Q: The target is a DUF4351 domain-containing protein from Nostocales, with this sequence: MRESVIYQDIQQEKALSIVIRQLRRKVGTVPPAQLLKIQALDSTQLDDLAEALLDFSDLTDLEAWLAQNQS

The starting antibody Fv is: VH: QVQLVQSGAEVKKPGASVKVSCKAFGYISNIRNLHWVRQAPGQGLEWVGWISPEEGLTRYAQKFQGRVTMTRDTSISTAYMELSRLRSDDTAVYYCARQNKLNGGPTLDYWGQGTMVTVSS VL: DIQMTQSPSSVSASVGDRVTIACQASQSVRNKLNWYQQRPGKAPQLLIYKASNLQSGVPSRFSGSGSGTDFTLTINSLQPEDFATYYCQQSKSSYWTFGGGTKLEIK

This is the structural model for those sequences.
Amino acid sequence: MRESVIYQDIQQEKALSIVIRQLRRKVGTVPPAQLLKIQALDSTQLDDLAEALLDFSDLTDLEAWLAQNQS
Amino acid sequence: QVQLVQSGAEVKKPGASVKVSCKAFGYISNIRNLHWVRQAPGQGLEWVGWISPEEGLTRYAQKFQGRVTMTRDTSISTAYMELSRLRSDDTAVYYCARQNKLNGGPTLDYWGQGTMVTVSS
Amino acid sequence: DIQMTQSPSSVSASVGDRVTIACQASQSVRNKLNWYQQRPGKAPQLLIYKASNLQSGVPSRFSGSGSGTDFTLTINSLQPEDFATYYCQQSKSSYWTFGGGTKLEIK
Repeated sequence: MRESVIYQDIQQEKALSIVIRQLRRKVGTVPPAQLLKIQALDSTQLDDLAEALLDFSDLTDLEAWLAQNQS
Repeated sequence: QVQLVQSGAEVKKPGASVKVSCKAFGYISNIRNLHWVRQAPGQGLEWVGWISPEEGLTRYAQKFQGRVTMTRDTSISTAYMELSRLRSDDTAVYYCARQNKLNGGPTLDYWGQGTMVTVSS
Repeated sequence: DIQMTQSPSSVSASVGDRVTIACQASQSVRNKLNWYQQRPGKAPQLLIYKASNLQSGVPSRFSGSGSGTDFTLTINSLQPEDFATYYCQQSKSSYWTFGGGTKLEIK
């Protein structure tokens, strides 16, 4: 139970790091406001972003995705 | 209660523009993203685009790029869709619809009553 | 753009029948697939979100299934109020698309 929570925290941090690196390659610098929104995503949302970013061309694509997919 | 009320029916000639409004009423204190969807007589639903009320960010379906502009006035809880260079195949009912709060599952949970736009010479 | 193809375009059925409507996406939308019902002369209403979750107030005779590219809406034991047009819609992309619709008519 506790090992599962720690494992999921590590997996989330790793996934987040990879997604941010990939985003920077696709859209360039990610502003702090957008970065905070990405860091607040749950694991399902982060997986969704990881797939969506493959089609991003610029920062406005990230902004649109976050606006549509965050509550 | 959440309610979206649209402006009244419009009759336009080809080449003109139309601007449809969508006003939020009731207990809505924070308007989420708003979408526009149209339906030609006897046809299916067609997504036109959406606008974020906070940032003014928009996305338009490819077929409307360059002809549609979506705007908002948050002080009166109202969104607008303007479609220019109208042609007869733009005749349709235009709906505004609110995007829900469900995380990871964007939907359209509340819809306006629709605005009939008729384009005829 | 992600194209959404519904089949059949129309179906005739009787009260009490079980009906299945299919929706196919041109590429994976994962579970970002919604179903809407539109009764004649009315605005559409949300039925199902994230492929299989019933919206609040939707009767349990409605169910959704599928993921990726192939999705199904099932209506068990049709009621008179279920005769309407049904649309699938993907929200995976920032550019949303609807299926062409399936009209459910009384036999």

A: All structures and outcomes here are computed predictions, not laboratory measurements.

Q: Numbering each chain sequentially, how does heavy-chain R32H+W50V fare?

A: It ranks lower than the start. Heavy-chain W50, in CDR-H2, lies against target A64, A67 and Q68, while R32 in CDR-H1 has no lasting contact. The mutant cannot be placed reliably on the target. Valine may be too small to cover that helical patch, but the substitutions are not tested separately.

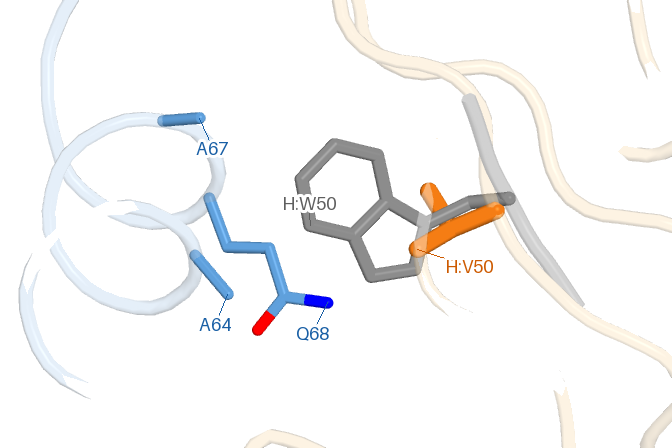
Heavy-chain W50V beside target A64, A67 and Q68, with the old side chain gray, the new one orange and target residues blue. Only one of the repeated predictions is pictured each time, with dashes for its possible hydrogen bonds; only those that persist from model to model count as bonds in the text.

Q: What about heavy-chain W50L+P106S?

A: This is also a poorer predicted binder, with an uncertain binding geometry. Leucine lacks tryptophan's broad ring, and replacing P106, which grazes target Q68 and N69, could loosen CDR-H3. Either might matter. The start remains the current lead.

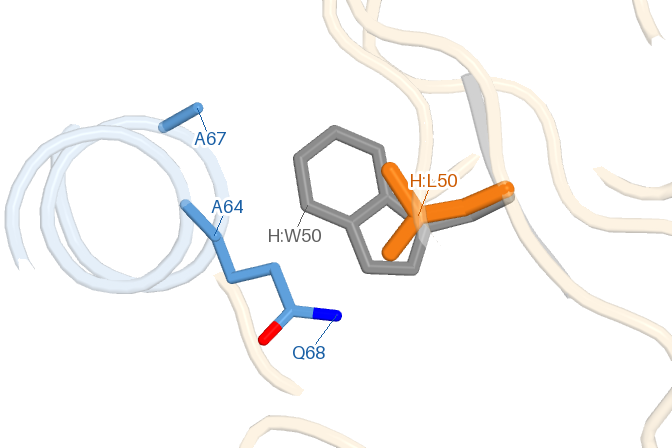
Heavy-chain W50L, overlaid on the earlier design's pose, with target A64, A67 and Q68.

Q: And heavy-chain K101N?

A: It ranks far higher and becomes the current lead. The CDR-H3 lysine only brushes target S71, whereas asparagine hydrogen-bonds to the backbone of target Q68. Light-chain W96 and the light-chain S91 backbone also gain bonds to Q68, while heavy-chain N33 and W50 release target A67. The short amide seems to let both chains settle around Q68.

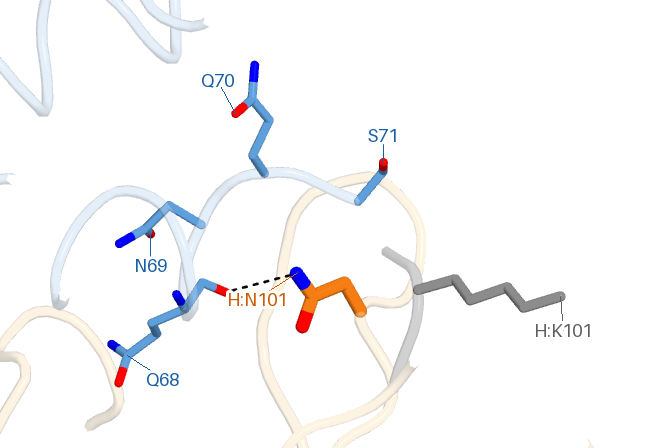
Heavy-chain K101N with target Q68, N69, Q70 and S71.

Q: What does heavy-chain L57V+N101Q do to that design?

A: It is predicted to destabilize the complex. In CDR-H2, valine keeps leucine's contact with target E63 but not A64. Glutamine at 101 loses the backbone bond and merely skims target Q68 through Q70. Its amide may reach too far, although the shorter valine could share the blame.

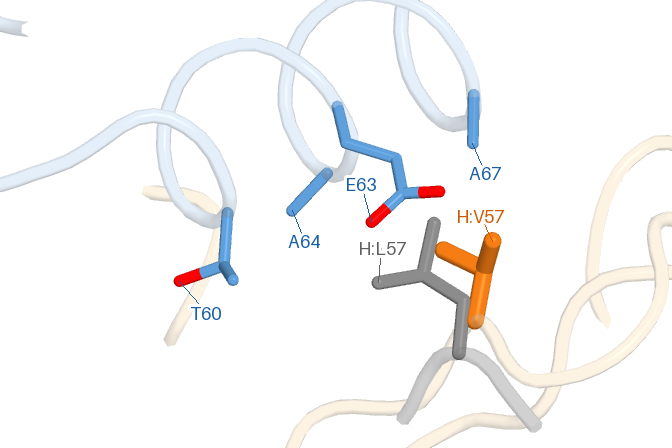
Heavy-chain L57V with target T60, E63, A64 and A67.

Q: How does heavy-chain G104N compare?

A: It is predicted to boost binding and joins the current lead. Glycine has no persistent partner, while asparagine extends from CDR-H3 to hydrogen-bond with target D42 and Q45 and rest against Q45. An amide plausibly suits this polar patch because it both donates and accepts hydrogen bonds.

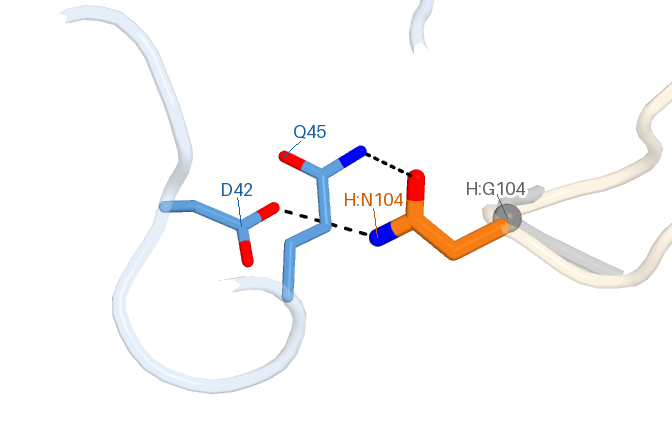
Heavy-chain G104N with target D42 and Q45.

Q: What happens with heavy-chain N101F?

A: The mutant ranks far lower. In the current lead, N101 bonds to the backbone of target Q68 and Q70. Phenylalanine instead lies against target N69, Q70 and S71. Its ring cannot replace those hydrogen bonds, and the added packing apparently does not compensate.

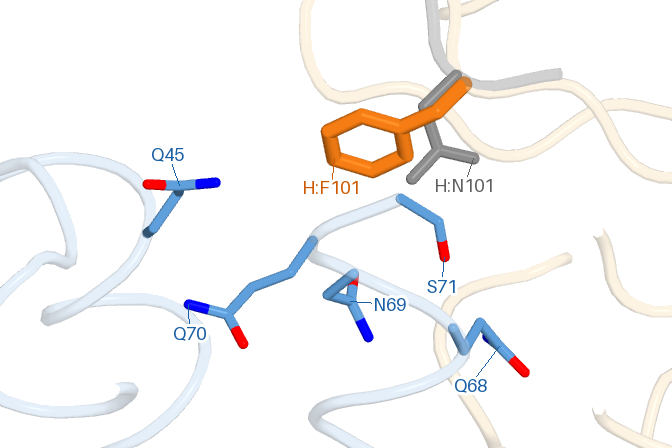
Heavy-chain N101F with target Q45 and Q68 through S71.

Q: And heavy-chain N101S?

A: It is a poorer predicted binder. Serine keeps the bond to the backbone of target Q68 but loses the one to Q70. Asparagine's reach and polar group seem to fit this stretch better than a short hydroxyl does, so N101 stays.

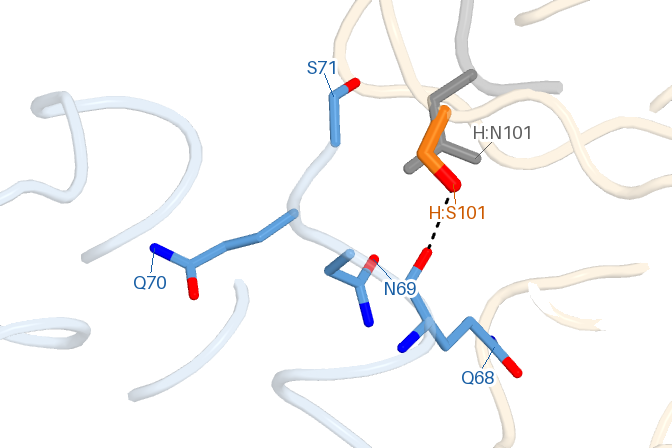
Heavy-chain N101S with target Q68, N69, Q70 and S71.

Q: Where does heavy-chain S52Y + light-chain W96F rank?

A: Lower than the current lead. In CDR-H2, tyrosine turns serine's glancing touch on target A67 into packing, and heavy-chain E55 gains a salt bridge to target K37. In CDR-L3, phenylalanine still meets target Q68 but lacks tryptophan's ring NH and loses its hydrogen bond. That loss may outweigh the gains, though neither substitution is isolated.

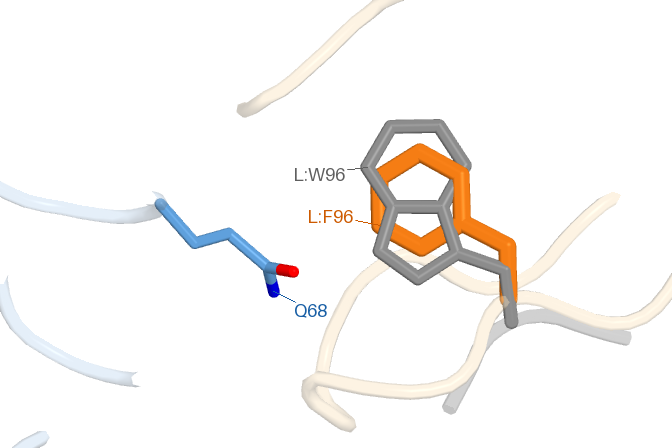
Light-chain W96F with target Q68.

Q: What about heavy-chain R32H+N104H?

A: The pair is predicted to diminish binding. In the current lead, R32 bonds to the backbone of target Q70 and leans on S71, contacts that the shorter histidine gives up. H104 touches target D42 and Q45 but hydrogen-bonds only to D42. Either loss could contribute.

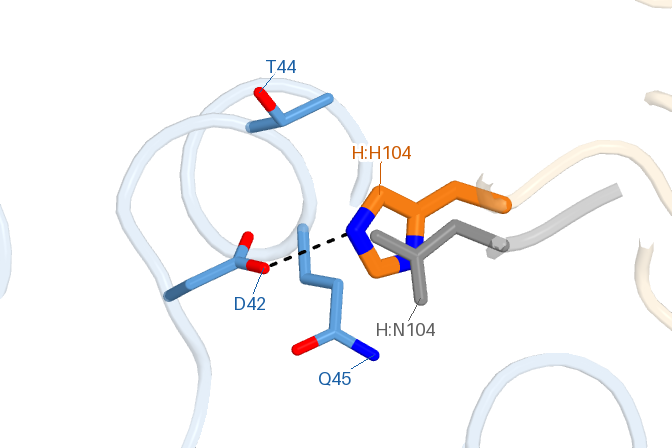
Heavy-chain N104H with target D42, T44 and Q45.

Q: How does light-chain S91T do?

A: It is a much poorer predicted binder. This CDR-L3 position loses its backbone bond to target Q68, which also loses its bonds with light-chain S93 and W96 and its packing with heavy-chain P106. Heavy-chain N33 and W50 gain contacts, apparently too little in return. Threonine adds only a methyl group, but branching so near the backbone may distort the fit around Q68.

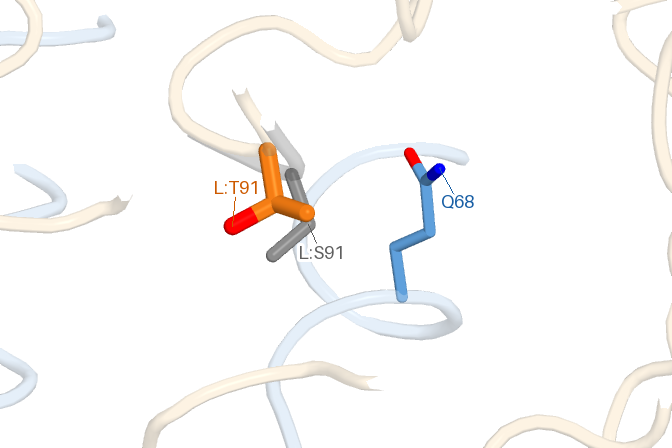
Light-chain S91T with target Q68.

Q: And heavy-chain R59N?

A: It is predicted to destabilize the complex severely. From CDR-H2, arginine hydrogen-bonds to the side chain and backbone of target T60, forms a salt bridge with D61 and lies over A64. No dependable placement emerges for the mutant, probably because asparagine has neither the length nor the charge for that job.

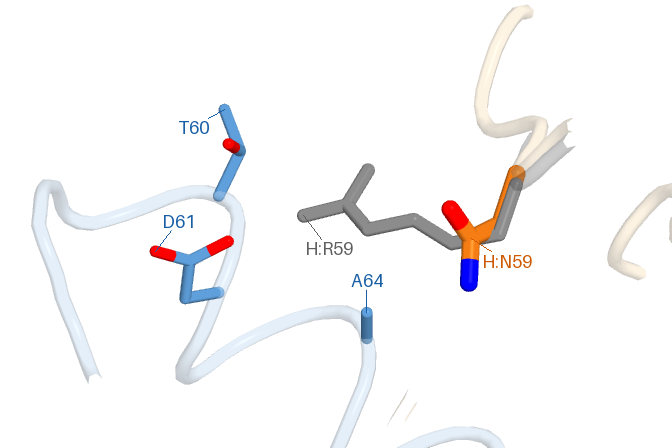
Heavy-chain R59N, overlaid on the earlier design's pose, with target T60, D61 and A64.

Q: What does light-chain S91N do?

A: It ranks about level with the current lead and is not kept. The backbone bond to target Q68 survives, and light-chain K92 gains a salt bridge to target D55 without evident benefit. Asparagine is larger than serine, which suggests that threonine's problem is its branching near the backbone more than its size.

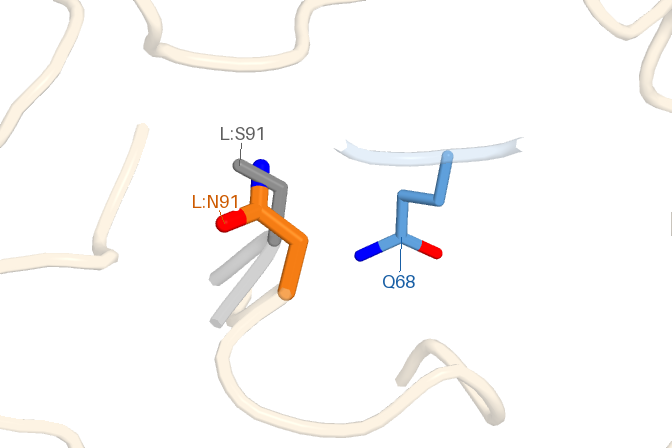
Light-chain S91N with target Q68.

Q: How about light-chain K92R+S94T?

A: This is a better predicted binder and becomes the current lead. Both original CDR-L3 residues make only faint contact at this stage. Arginine forms a salt bridge with target E51, and threonine nestles against target A64 and W65, although heavy-chain R59 loses its bond to the target T60 side chain. Charge pairing, the added methyl group or both may account for the gain.

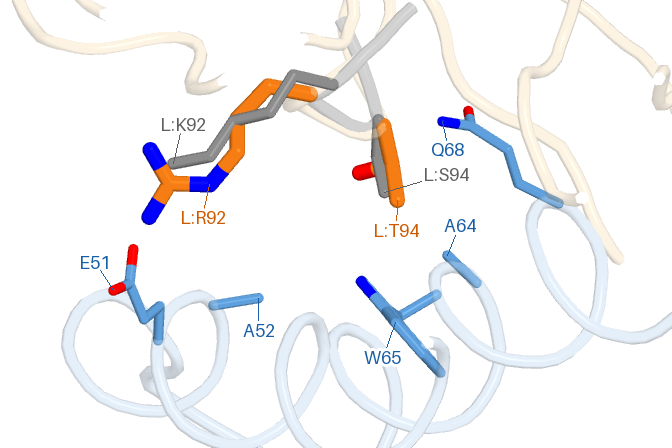
Light-chain K92R+S94T with target E51, A52, A64, W65 and Q68.

Q: What happens with light-chain S93W?

A: Predicted binding diminishes sharply. Serine's backbone bonds to target Q68, whereas tryptophan lies against target E51 instead. Light-chain S91 and heavy-chain P106 lose their hold on Q68, and light-chain R30 stops packing against E51. New contacts form, including a light-chain T94 backbone bond to Q68, but the bulky ring appears to force a less favorable arrangement.

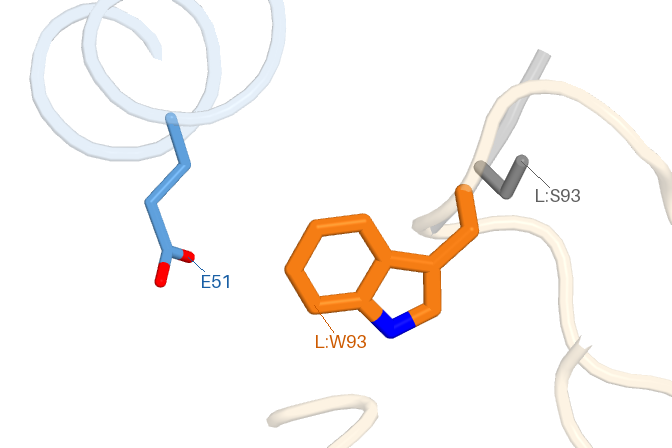
Light-chain S93W with target E51, the old binder overlaid on the new pose.

Q: And heavy-chain N104G?

A: Predicted binding is essentially unchanged, and the current lead keeps N104. Returning to glycine removes the bonds to target D42 and Q45, so they seem dispensable in this background. The contacts do not explain why asparagine helps the earlier design yet matters so little here.

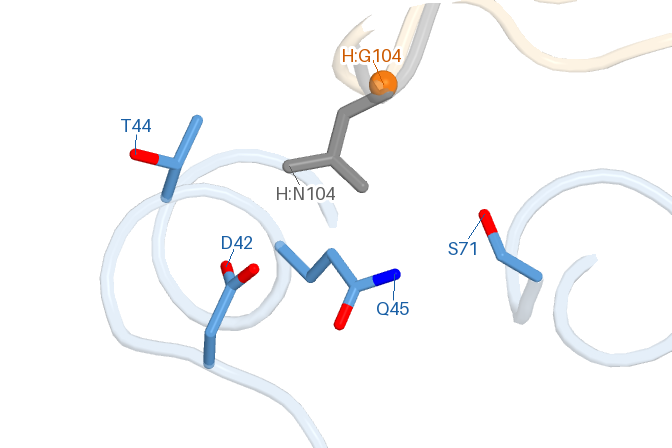
Heavy-chain N104G with target D42, T44, Q45 and S71.

Q: How does heavy-chain N104H + light-chain W96Y fare?

A: It ranks lower. Histidine keeps the bond to target D42 and sits against T44 and Q45, but no longer bonds to Q45. Tyrosine preserves tryptophan's bond and packing with target Q68, yet light-chain S91 and S93 and heavy-chain P106 all lose contacts with that residue. This thinner network may be the cause, but it cannot be assigned to either substitution.

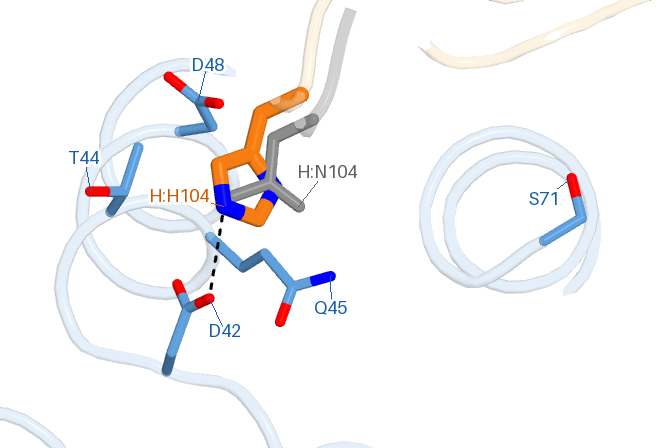
Heavy-chain N104H with target D42, T44, Q45, D48 and S71.

Q: Which design ranks highest overall?

A: The one carrying heavy-chain K101N+G104N and light-chain K92R+S94T. It is a far better predicted binder than the start, with a confidently modelled interface. Its sequence is: VH: QVQLVQSGAEVKKPGASVKVSCKAFGYISNIRNLHWVRQAPGQGLEWVGWISPEEGLTRYAQKFQGRVTMTRDTSISTAYMELSRLRSDDTAVYYCARQNNLNNGPTLDYWGQGTMVTVSS VL: DIQMTQSPSSVSASVGDRVTIACQASQSVRNKLNWYQQRPGKAPQLLIYKASNLQSGVPSRFSGSGSGTDFTLTINSLQPEDFATYYCQQSRSTYWTFGGGTKLEIK

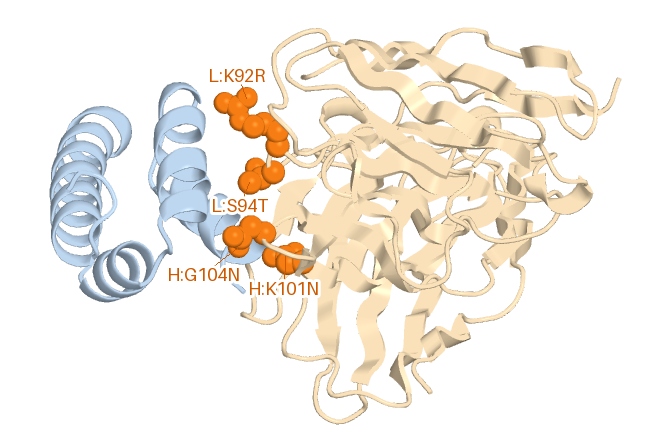
The whole final complex, with the target pale blue, the binder pale orange and side chains that differ from the start as orange spheres.

Q: What does this target want from a binder?

A: Above all, the predictions favor a close fit around target Q68. Heavy-chain Q99 and N101 bond to its backbone, and heavy-chain P106 rests against it. Heavy-chain W50, light-chain W96 and the backbones of light-chain S91 and S93 supply further hydrogen bonds. Asparagine is the preferred residue among those tried at heavy-chain 101, while light-chain 91 accepts serine or asparagine.

They also favor positive side chains opposite the target's acidic residues: heavy-chain R59 at D61, and light-chain R30, K32 and R92 across D48 and E51. Heavy-chain E54 pairs the other way, with target K37. Heavy-chain W50 and L57 and light-chain T94 cover the target helix from E63 to A67, while heavy-chain N104 looks optional in the final design.

The predictions argue most strongly against phenylalanine or lysine at heavy-chain 101, a short neutral residue at heavy-chain 59, threonine at light-chain 91 and a bulky ring at light-chain 93. They also lean toward keeping tryptophan at heavy-chain 50 and light-chain 96, though that evidence comes only from paired substitutions.